Interviewer: The starting design is a nanobody against a protein known only as a predicted ORF.

Target sequence: MNLHPSITEAVIANITNAVNSGDTADLFDSYCEHYKDAHGIKARWVYGNTYTAEQWVSMFSSLAYDVDASIAADEARDAAFRERIASLGLTEWAERNGIRNEYDLMEYNDRQAWEDREAA

Starting nanobody: QVQLVESGGGLVQSGDSLRLSCTASGRIIRRSTMGWYRQAPGKRRELVADIKFDVLTEYADSVKGRFTISRDNTKDTVYLQMNSLKPEDTAVYYCNARIPFLGLDYWGKGTQVTVSS

Predicted structure:
Amino acid sequence: MNLHPSITEAVIANITNAVNSGDTADLFDSYCEHYKDAHGIKARWVYGNTYTAEQWVSMFSSLAYDVDASIAADEARDAAFRERIASLGLTEWAERNGIRNEYDLMEYNDRQAWEDREAA
Amino acid sequence: QVQLVESGGGLVQSGDSLRLSCTASGRIIRRSTMGWYRQAPGKRRELVADIKFDVLTEYADSVKGRFTISRDNTKDTVYLQMNSLKPEDTAVYYCNARIPFLGLDYWGKGTQVTVSS
Repeated sequence: MNLHPSITEAVIANITNAVNSGDTADLFDSYCEHYKDAHGIKARWVYGNTYTAEQWVSMFSSLAYDVDASIAADEARDAAFRERIASLGLTEWAERNGIRNEYDLMEYNDRQAWEDREAA
Repeated sequence: QVQLVESGGGLVQSGDSLRLSCTASGRIIRRSTMGWYRQAPGKRRELVADIKFDVLTEYADSVKGRFTISRDNTKDTVYLQMNSLKPEDTAVYYCNARIPFLGLDYWGKGTQVTVSS
């Protein structure tokens, strides 16, 4: 399998040093958390296993592709949101209120509803 | 592509305070080592401060006690609070995000900070 371009010799050295020193907790935690970021669930199956440096490199390489795809998906959703906001003539309003995506809008609306109930 | 955007730079007088902000797309700030670097004319880019996602911070000796890095993951923003500014703090300040085991490394375009005497 071809390594993800971001898995440079420096990255391989960092992983290899962690394995060789036996200081692998950061590898497990990092893989599990970034897998959750990309896939929505933690990669709990990795705990309790022993992996070689080469296996870790392959695992992080595959995860780097998944993280790229997740980032690209988020950016595509934000771009679509901005296009929708612009079609409604709300671009300046969204910028003033820090609303960059649908999650920001939901947070804004939730805060407004809470404030309205408190004022009532 | 992930974008890092700095803001808050400007012209201030010696002794003033200034707060820089860096926002990012892709939700990467909460999982990254975030850093502020600066480059004065004719000098190499140097680390000013960094913060790991577990709130461990590191500062250049020249800014310890004056600058504070922090982040707000809910706003995808990292801050650099700069107090007691000196003319030697004049530089372009850059935001950086890295995740070492994934080899991810992103840079902003920079914001100018100018401190007059």

How does it sit?

Designer: The structures and outcomes here are all computed predictions, with no laboratory measurement behind them. Residues are numbered sequentially along each chain, not by an antibody scheme.

The nanobody's CDR3 loop lies against a largely helical surface. Its Phe101 nestles among target residues including Ile15, Leu27 and Phe60, and its Leu102 against His34, Phe60, Leu63 and Ala64. In CDR1, Arg30 and Arg31 form salt bridges with the target's Asp37. The framework adds hydrogen bonds to the target's Glu75 and a salt bridge from its own Asp76 to the target's Arg100. Each variant is compared with the parent, the best design up to that point.

Interviewer: What happens with glutamate in place of the nanobody's Arg31, which rests on and pairs with the target's Asp37?

Designer: The predicted effect is strongly negative, and no reliable pose emerges. Reversing the charge probably turns attraction to an acidic surface into repulsion.

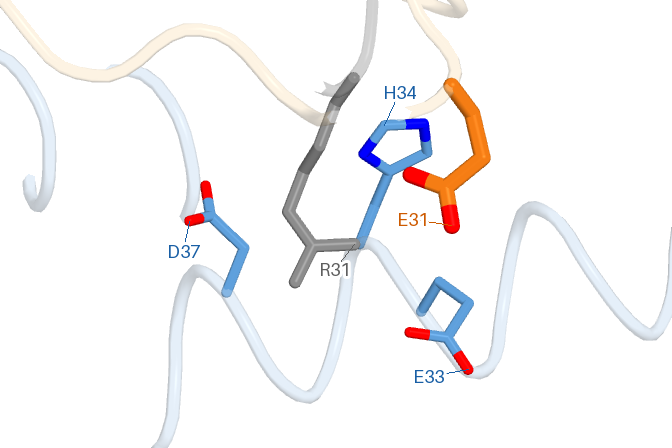
Glutamate in place of Arg31 on the parent's pose, near target Glu33, His34 and Asp37, with the old side chain gray, the new one orange and target residues blue. Dashes in these pictures mark polar contacts in a single prediction; the text goes by what most predictions agree on, which may be fewer bonds.

Interviewer: And methionine in place of Arg31, with tryptophan in place of Pro100, a CDR3 residue that grazes the target's Val11?

Designer: This is computed to be highly unfavorable, again without a dependable pose. Methionine cannot make the salt bridge, and tryptophan adds bulk where proline constrains the loop. Either could be responsible.

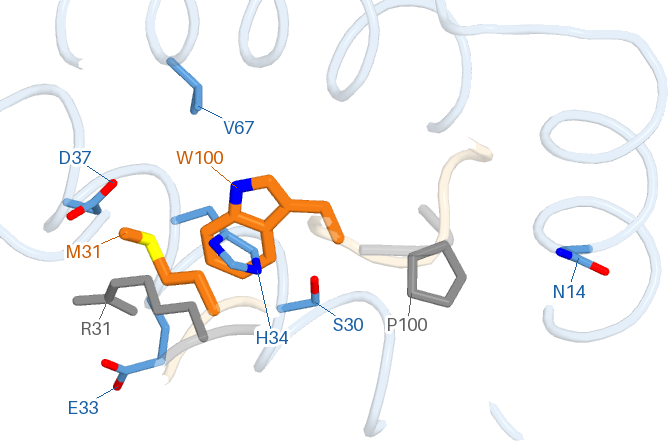
Methionine in place of Arg31 and tryptophan in place of Pro100 on the parent's pose, near target Asn14, His34, Asp37 and Val67.

Interviewer: Gly26, in CDR1, lightly touches the target's Ile71 and Asp74. What about phenylalanine in its place?

Designer: The variant is predicted to bind more weakly, and its placement is uncertain. The loop may need glycine's backbone freedom, or there may be little room for a ring.

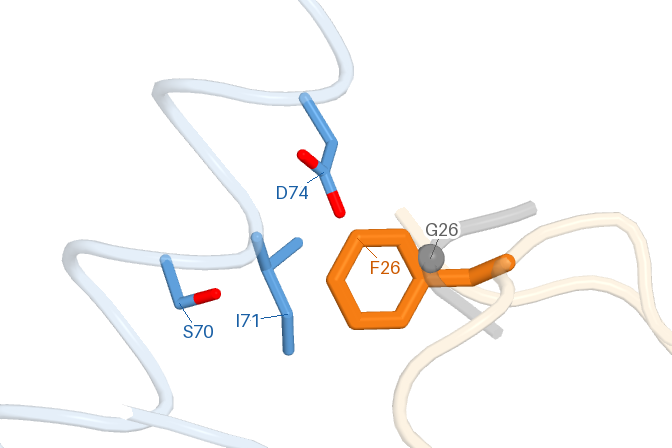
Phenylalanine in place of Gly26, with target Ser70, Ile71 and Asp74.

Interviewer: Take tyrosine in place of Gly26 and tyrosine in place of Arg27, which brushes the target's Asp74, Asn101 and Tyr103.

Designer: The pair has a large negative predicted effect and yields no trustworthy pose. It replaces the glycine and removes a positive charge near target acids, both plausible costs that this variant cannot separate.

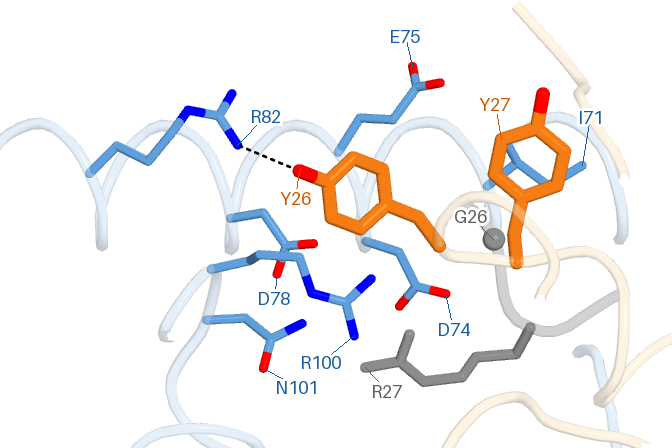
Tyrosines in place of Gly26 and Arg27, with target Ile71, Asp74, Glu75 and Asp78.

Interviewer: In CDR3, Phe101 sits against the target's Asn14, Ile15, Asp26, Leu27, Ser30 and Phe60. How does tyrosine fare in its place?

Designer: It is predicted to bind more tightly, and this variant becomes the parent. The ring keeps those neighbors and gains a hydrogen bond to the target's Asp26, although the framework salt bridge to the target's Arg100 is lost. Tyrosine probably suits a pocket that is greasy but also offers an acidic partner for its hydroxyl.

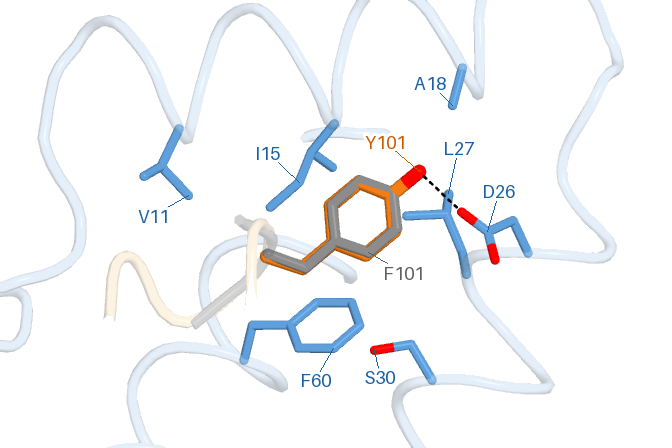
Tyrosine in place of Phe101, with target Ile15, Asp26, Leu27, Ser30 and Phe60.

Interviewer: What of arginine in place of Phe53, the CDR2 residue leaning on the target's Glu33?

Designer: On this parent it is computed to be very unfavorable, with no convincing pose. Arginine looks like a natural partner for glutamate, so the contacts do not explain the result.

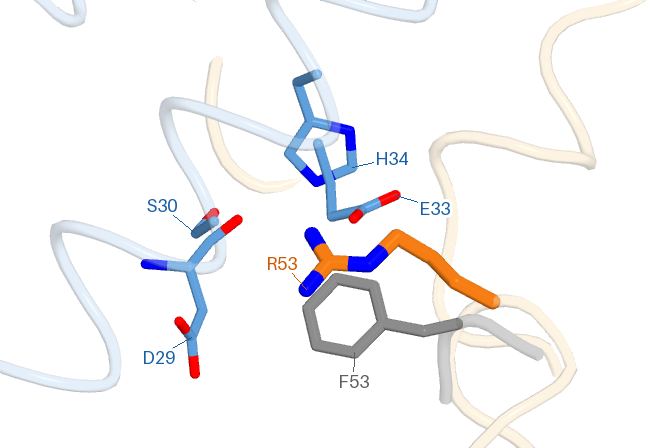
Arginine in place of Phe53 on the parent's pose, near target Asp29, Ser30, Glu33 and His34.

Interviewer: The nanobody's Arg30 now pairs with the target's Asp37 and Asp74. Suppose histidine takes its place.

Designer: The predicted effect is negative. Histidine only skims Asp37, while the nanobody's Arg27 loses its packing on the target's Asp74 and Arg31 its hydrogen bond to the target's Ser70. Shorter and mostly uncharged, histidine probably cannot hold CDR1 against these acids.

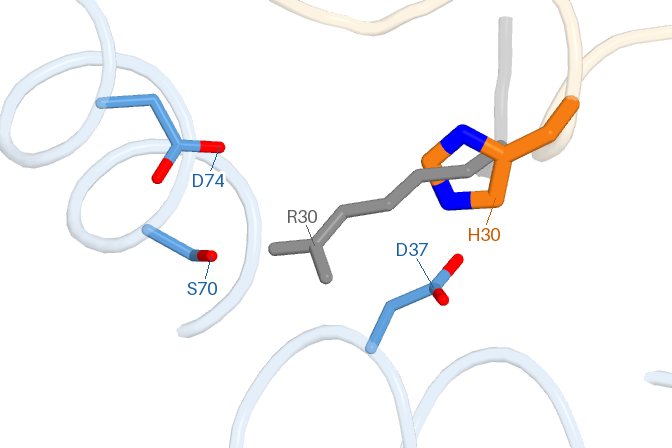
Histidine in place of Arg30, with target Asp37, Ser70 and Asp74.

Interviewer: Consider leucine in place of Ile28, which just reaches the target's Ile71, together with tyrosine in place of Arg98, a CDR3 residue with no lasting target contact.

Designer: The combination is computed to be favorable, and both substitutions pass into the new parent. Leu28 still only grazes Ile71, and Tyr98 brushes the target's Val11. More happens elsewhere: the nanobody's Thr74 and Asp76 engage the target's Arg100, and its Leu104 settles on the target's Val67. The benefit may be indirect, through how the loops sit, and neither substitution can be credited alone.

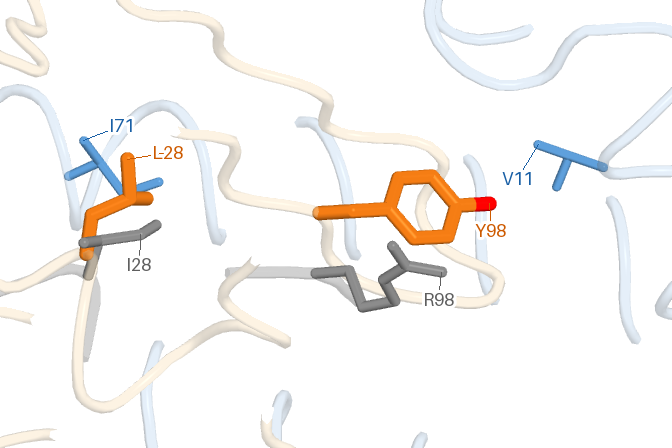
Leucine in place of Ile28 and tyrosine in place of Arg98, with target Val11 and Ile71.

Interviewer: Tyr106, at the end of CDR3, makes glancing contact with the target's Asp68 and Ile71. What does phenylalanine do in its place?

Designer: That variant is predicted to bind far more weakly. The nanobody adopts a different pose, in which Phe106 has no stable target contact. Only a hydroxyl is removed, so it may help position the loop, but such light contacts hardly explain so large an effect.

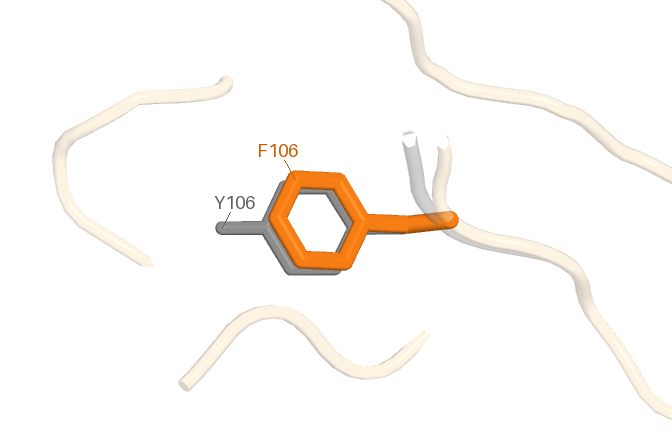
Phenylalanine in place of Tyr106, with the parent laid onto the variant's pose and no target residue near enough to draw.

Interviewer: The nanobody's Leu102 sits against the target's His34, Phe60, Leu63, Ala64 and Val67, with a backbone hydrogen bond to Ser6. What about arginine in its place?

Designer: The predicted effect is severely negative, and the model finds no pose it can trust. Burying a long, charged side chain in this mostly nonpolar pocket is probably too costly.

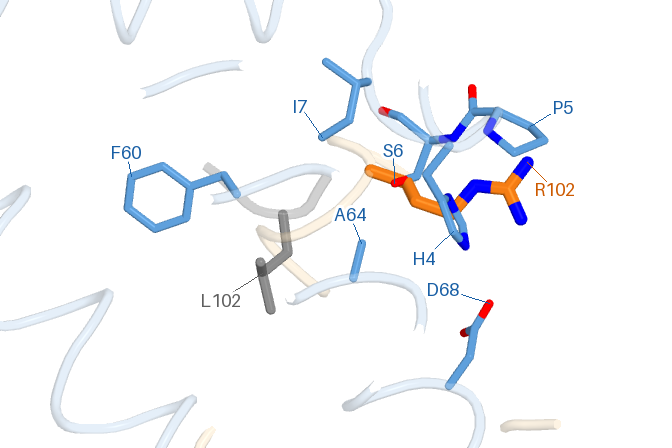
Arginine in place of Leu102 on the parent's pose, near target Ser6, Ile7, Phe60 and Ala64.

Interviewer: Back at the light contact with the target's Asp68 and Ile71, how about valine in place of Tyr106?

Designer: It is computed to be unfavorable. The pose changes here too, leaving Val106 without a consistent partner. Valine and phenylalanine both lack the hydroxyl, which fits a role for it, though keeping the ring alone fares worse than losing it.

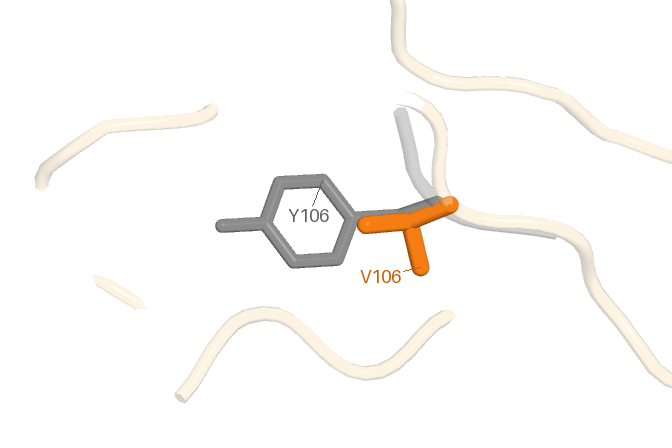
Valine in place of Tyr106, with the parent laid onto the variant's pose and no target residue within drawing range.

Interviewer: And phenylalanine in place of Leu102, in the pocket around the target's Phe60 and Leu63?

Designer: Predicted binding is much weaker, with no reliable pose. Being hydrophobic is apparently not enough: the larger, flat ring probably does not fit where branched leucine does.

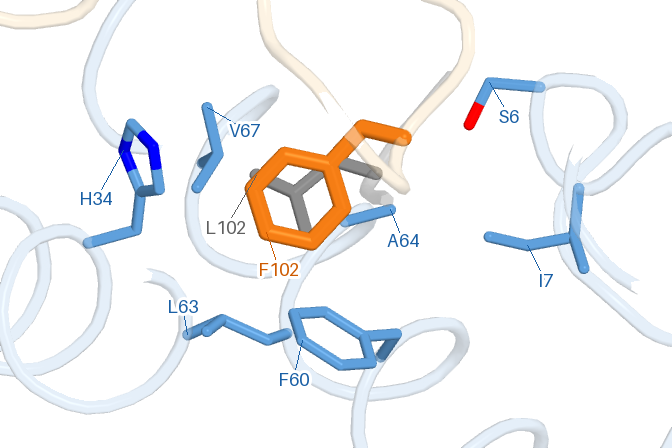
Phenylalanine in place of Leu102, with target His34, Phe60, Leu63, Ala64 and Val67.

Interviewer: Arginine in place of Phe53 comes up again, now alongside Leu28 and Tyr98. The old ring still rests on the target's Glu33. What happens?

Designer: This time the predicted effect is positive, and Arg53 is carried forward. It forms salt bridges with the target's Glu33 and Asp37, while the nanobody's Arg31 gives up its own bridge to Asp37. The backbone of the nanobody's Pro100 also gains a hydrogen bond to the target's His34. Charge pairing probably helps, but it cannot be the whole story given the earlier result. Leu28, Tyr98 or both may set up a pose that can use this arginine.

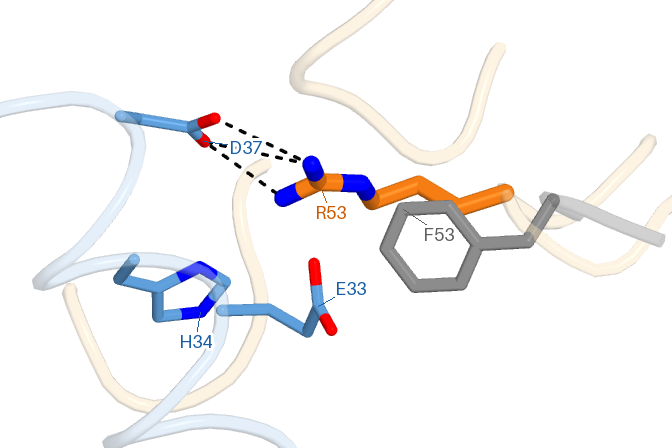
Arginine in place of Phe53, with target Glu33, His34 and Asp37.

Interviewer: Leu104, in CDR3, lies against the target's Ser6 and Val67. How does arginine do in its place?

Designer: It is computed to be strongly unfavorable. Yet Arg104 makes hydrogen bonds to the target's Ser6 and the backbone of Ala64, plus a salt bridge with Asp68. It no longer packs on Val67, and the nanobody's Ser25 loses its packing on the target's Glu75. The new polar contacts probably do not repay the lost nonpolar fit.

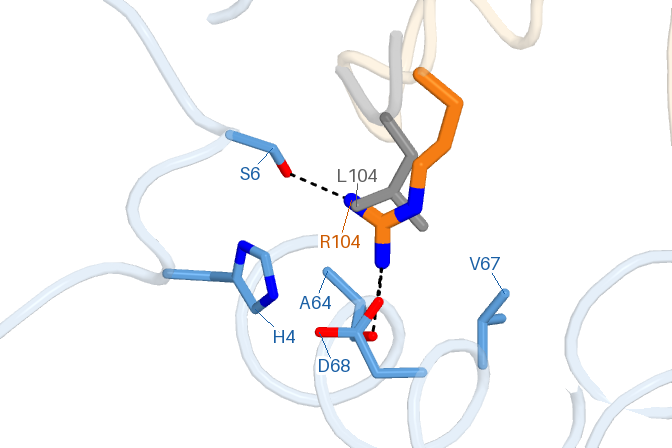
Arginine in place of Leu104, with target Ser6, Ala64, Val67 and Asp68.

Interviewer: What about serine in place of Leu102, amid the target's His34, Phe60, Leu63, Ala64 and Val67?

Designer: The variant is predicted to bind far more weakly and has no settled pose. Small, polar serine would leave the pocket underfilled. Together with arginine and phenylalanine, it suggests that size, shape and nonpolar character all matter here.

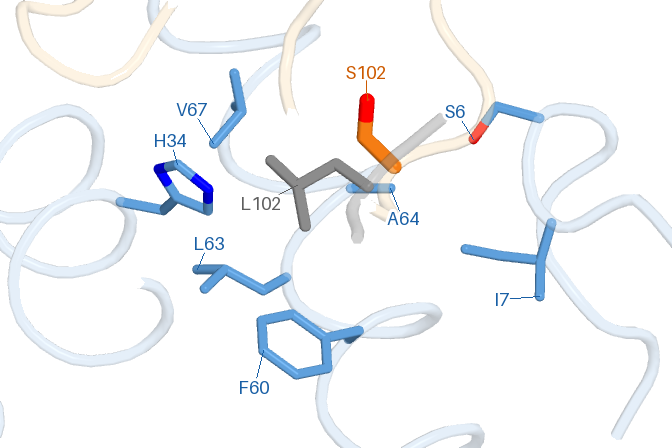
Serine in place of Leu102 on the parent's pose, near target His34, Phe60, Leu63 and Val67.

Interviewer: The nanobody's Arg53 bridges to the target's Glu33 and Asp37. What follows from leucine in its place?

Designer: The predicted effect is about neutral, so the parent stays. Leu53 only brushes the target's Glu33 and His34, and the hydrogen bond from the nanobody's Pro100 disappears. However, Arg31 regains the target's Asp37, and Leu28 packs on the target's Ile71. These gains probably compensate, so position 53 need not be charged.

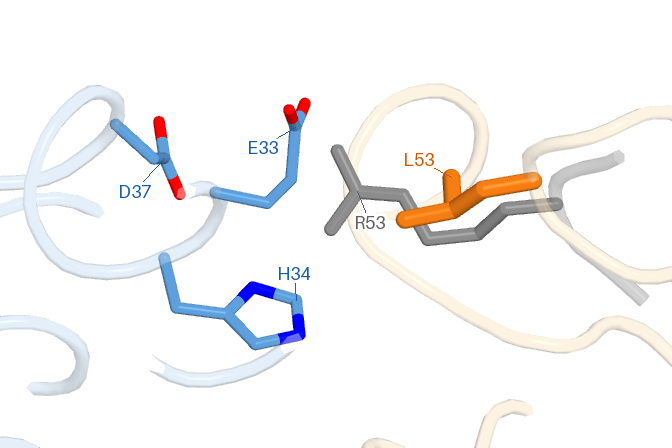
Leucine in place of Arg53, with target Glu33, His34 and Asp37.

Interviewer: And isoleucine in place of Leu104, against the target's Ser6 and Val67?

Designer: Predicted binding is essentially unchanged, and the parent keeps leucine. Ile104 rests on the target's Ala64 and Val67, though the nanobody loses some contacts with Glu75 and a salt bridge from its Arg27 to the target's Asp78. A similar aliphatic side chain covering Val67 seems sufficient.

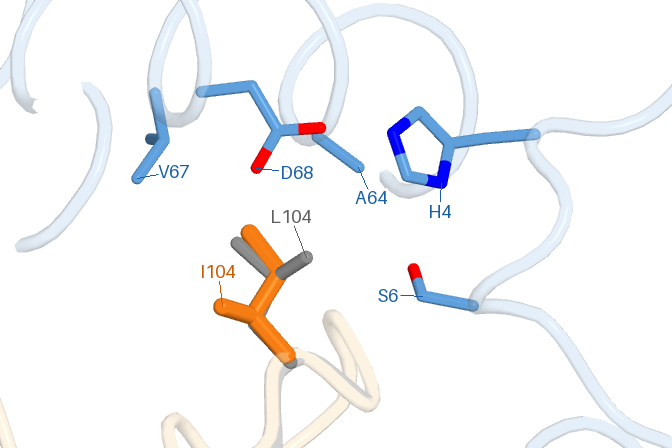
Isoleucine in place of Leu104, with target Ser6, Ala64 and Val67.

Interviewer: The nanobody's Arg31 now lies along the target's Asp37, Ser70 and Ile71, hydrogen bonding to Ser70 and pairing with Asp74. What does glycine do in its place?

Designer: The computed effect is heavily negative, with no credible pose. Glycine removes both reach and charge, and may loosen the loop. Every variant lacking this arginine fares badly, which suggests it is an anchor.

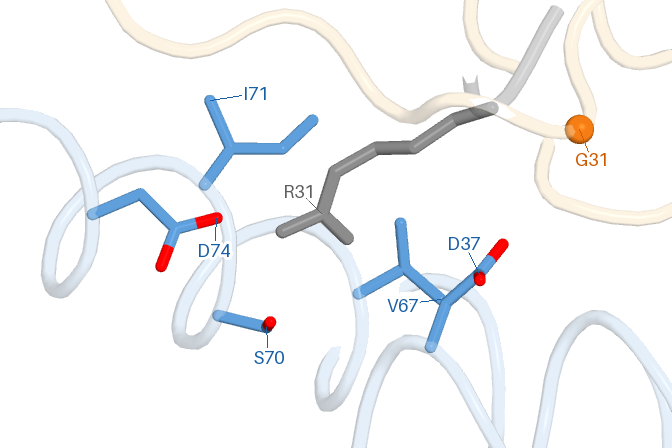
Glycine in place of Arg31 on the parent's pose, near target Asp37, Ser70, Ile71 and Asp74.

Interviewer: Take phenylalanine in place of Arg53 with glutamine in place of Leu104. The old residues pair with the target's Glu33 and Asp37 and rest on its Ser6 and Val67, respectively.

Designer: This is computed to be very unfavorable. The nanobody docks differently: Gln104 has no steady partner, while Phe53 hydrogen bonds through its backbone to the target's Ser30 and occupies the pocket that held Leu102. An earlier parent differs from this variant only in having Leu104 and keeps the usual pose, so glutamine probably drives the shift.

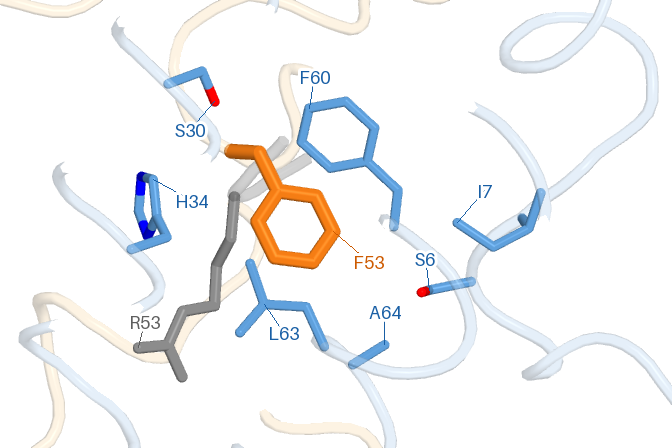
Phenylalanine in place of Arg53, with the parent laid onto the variant's pose, near target Ser30, His34, Phe60 and Leu63.

Interviewer: Which design comes out best overall?

Designer: The one carrying Leu28, Arg53, Tyr98 and Tyr101. It is predicted to bind much more tightly than the start, with a confidently modelled interface.

Final nanobody: QVQLVESGGGLVQSGDSLRLSCTASGRLIRRSTMGWYRQAPGKRRELVADIKRDVLTEYADSVKGRFTISRDNTKDTVYLQMNSLKPEDTAVYYCNAYIPYLGLDYWGKGTQVTVSS

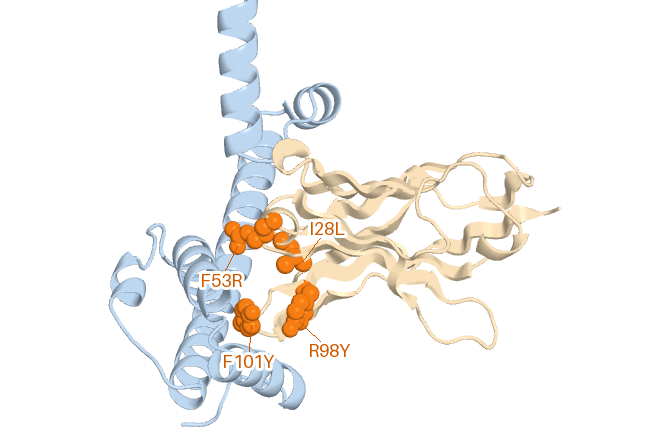
The whole final complex, with the target pale blue, the nanobody pale orange and side chains that differ from the start as orange spheres.

Interviewer: So what does this target want from a binder?

Designer: The predictions favor a closely fitted CDR3 flanked by positive charge. In the nanobody, they favor tyrosine at 101, packing by the target's Phe60 and hydrogen bonding to Asp26, leucine at 102 to fill the adjoining pocket, and leucine or isoleucine at 104 over the target's Val67. They favor arginines at 30 and 31, facing the acidic surface around the target's Asp37 and Asp74. Position 53 accepts arginine or leucine once Leu28 and Tyr98 are present, a pair supported only as a unit.

They disfavor removing or reversing those CDR1 charges, changing the size or polarity of Leu102, and putting polar side chains at 104, even ones that form a salt bridge. They also disfavor a bulky ring at Gly26 and replacing Tyr106, although both touch the target only lightly.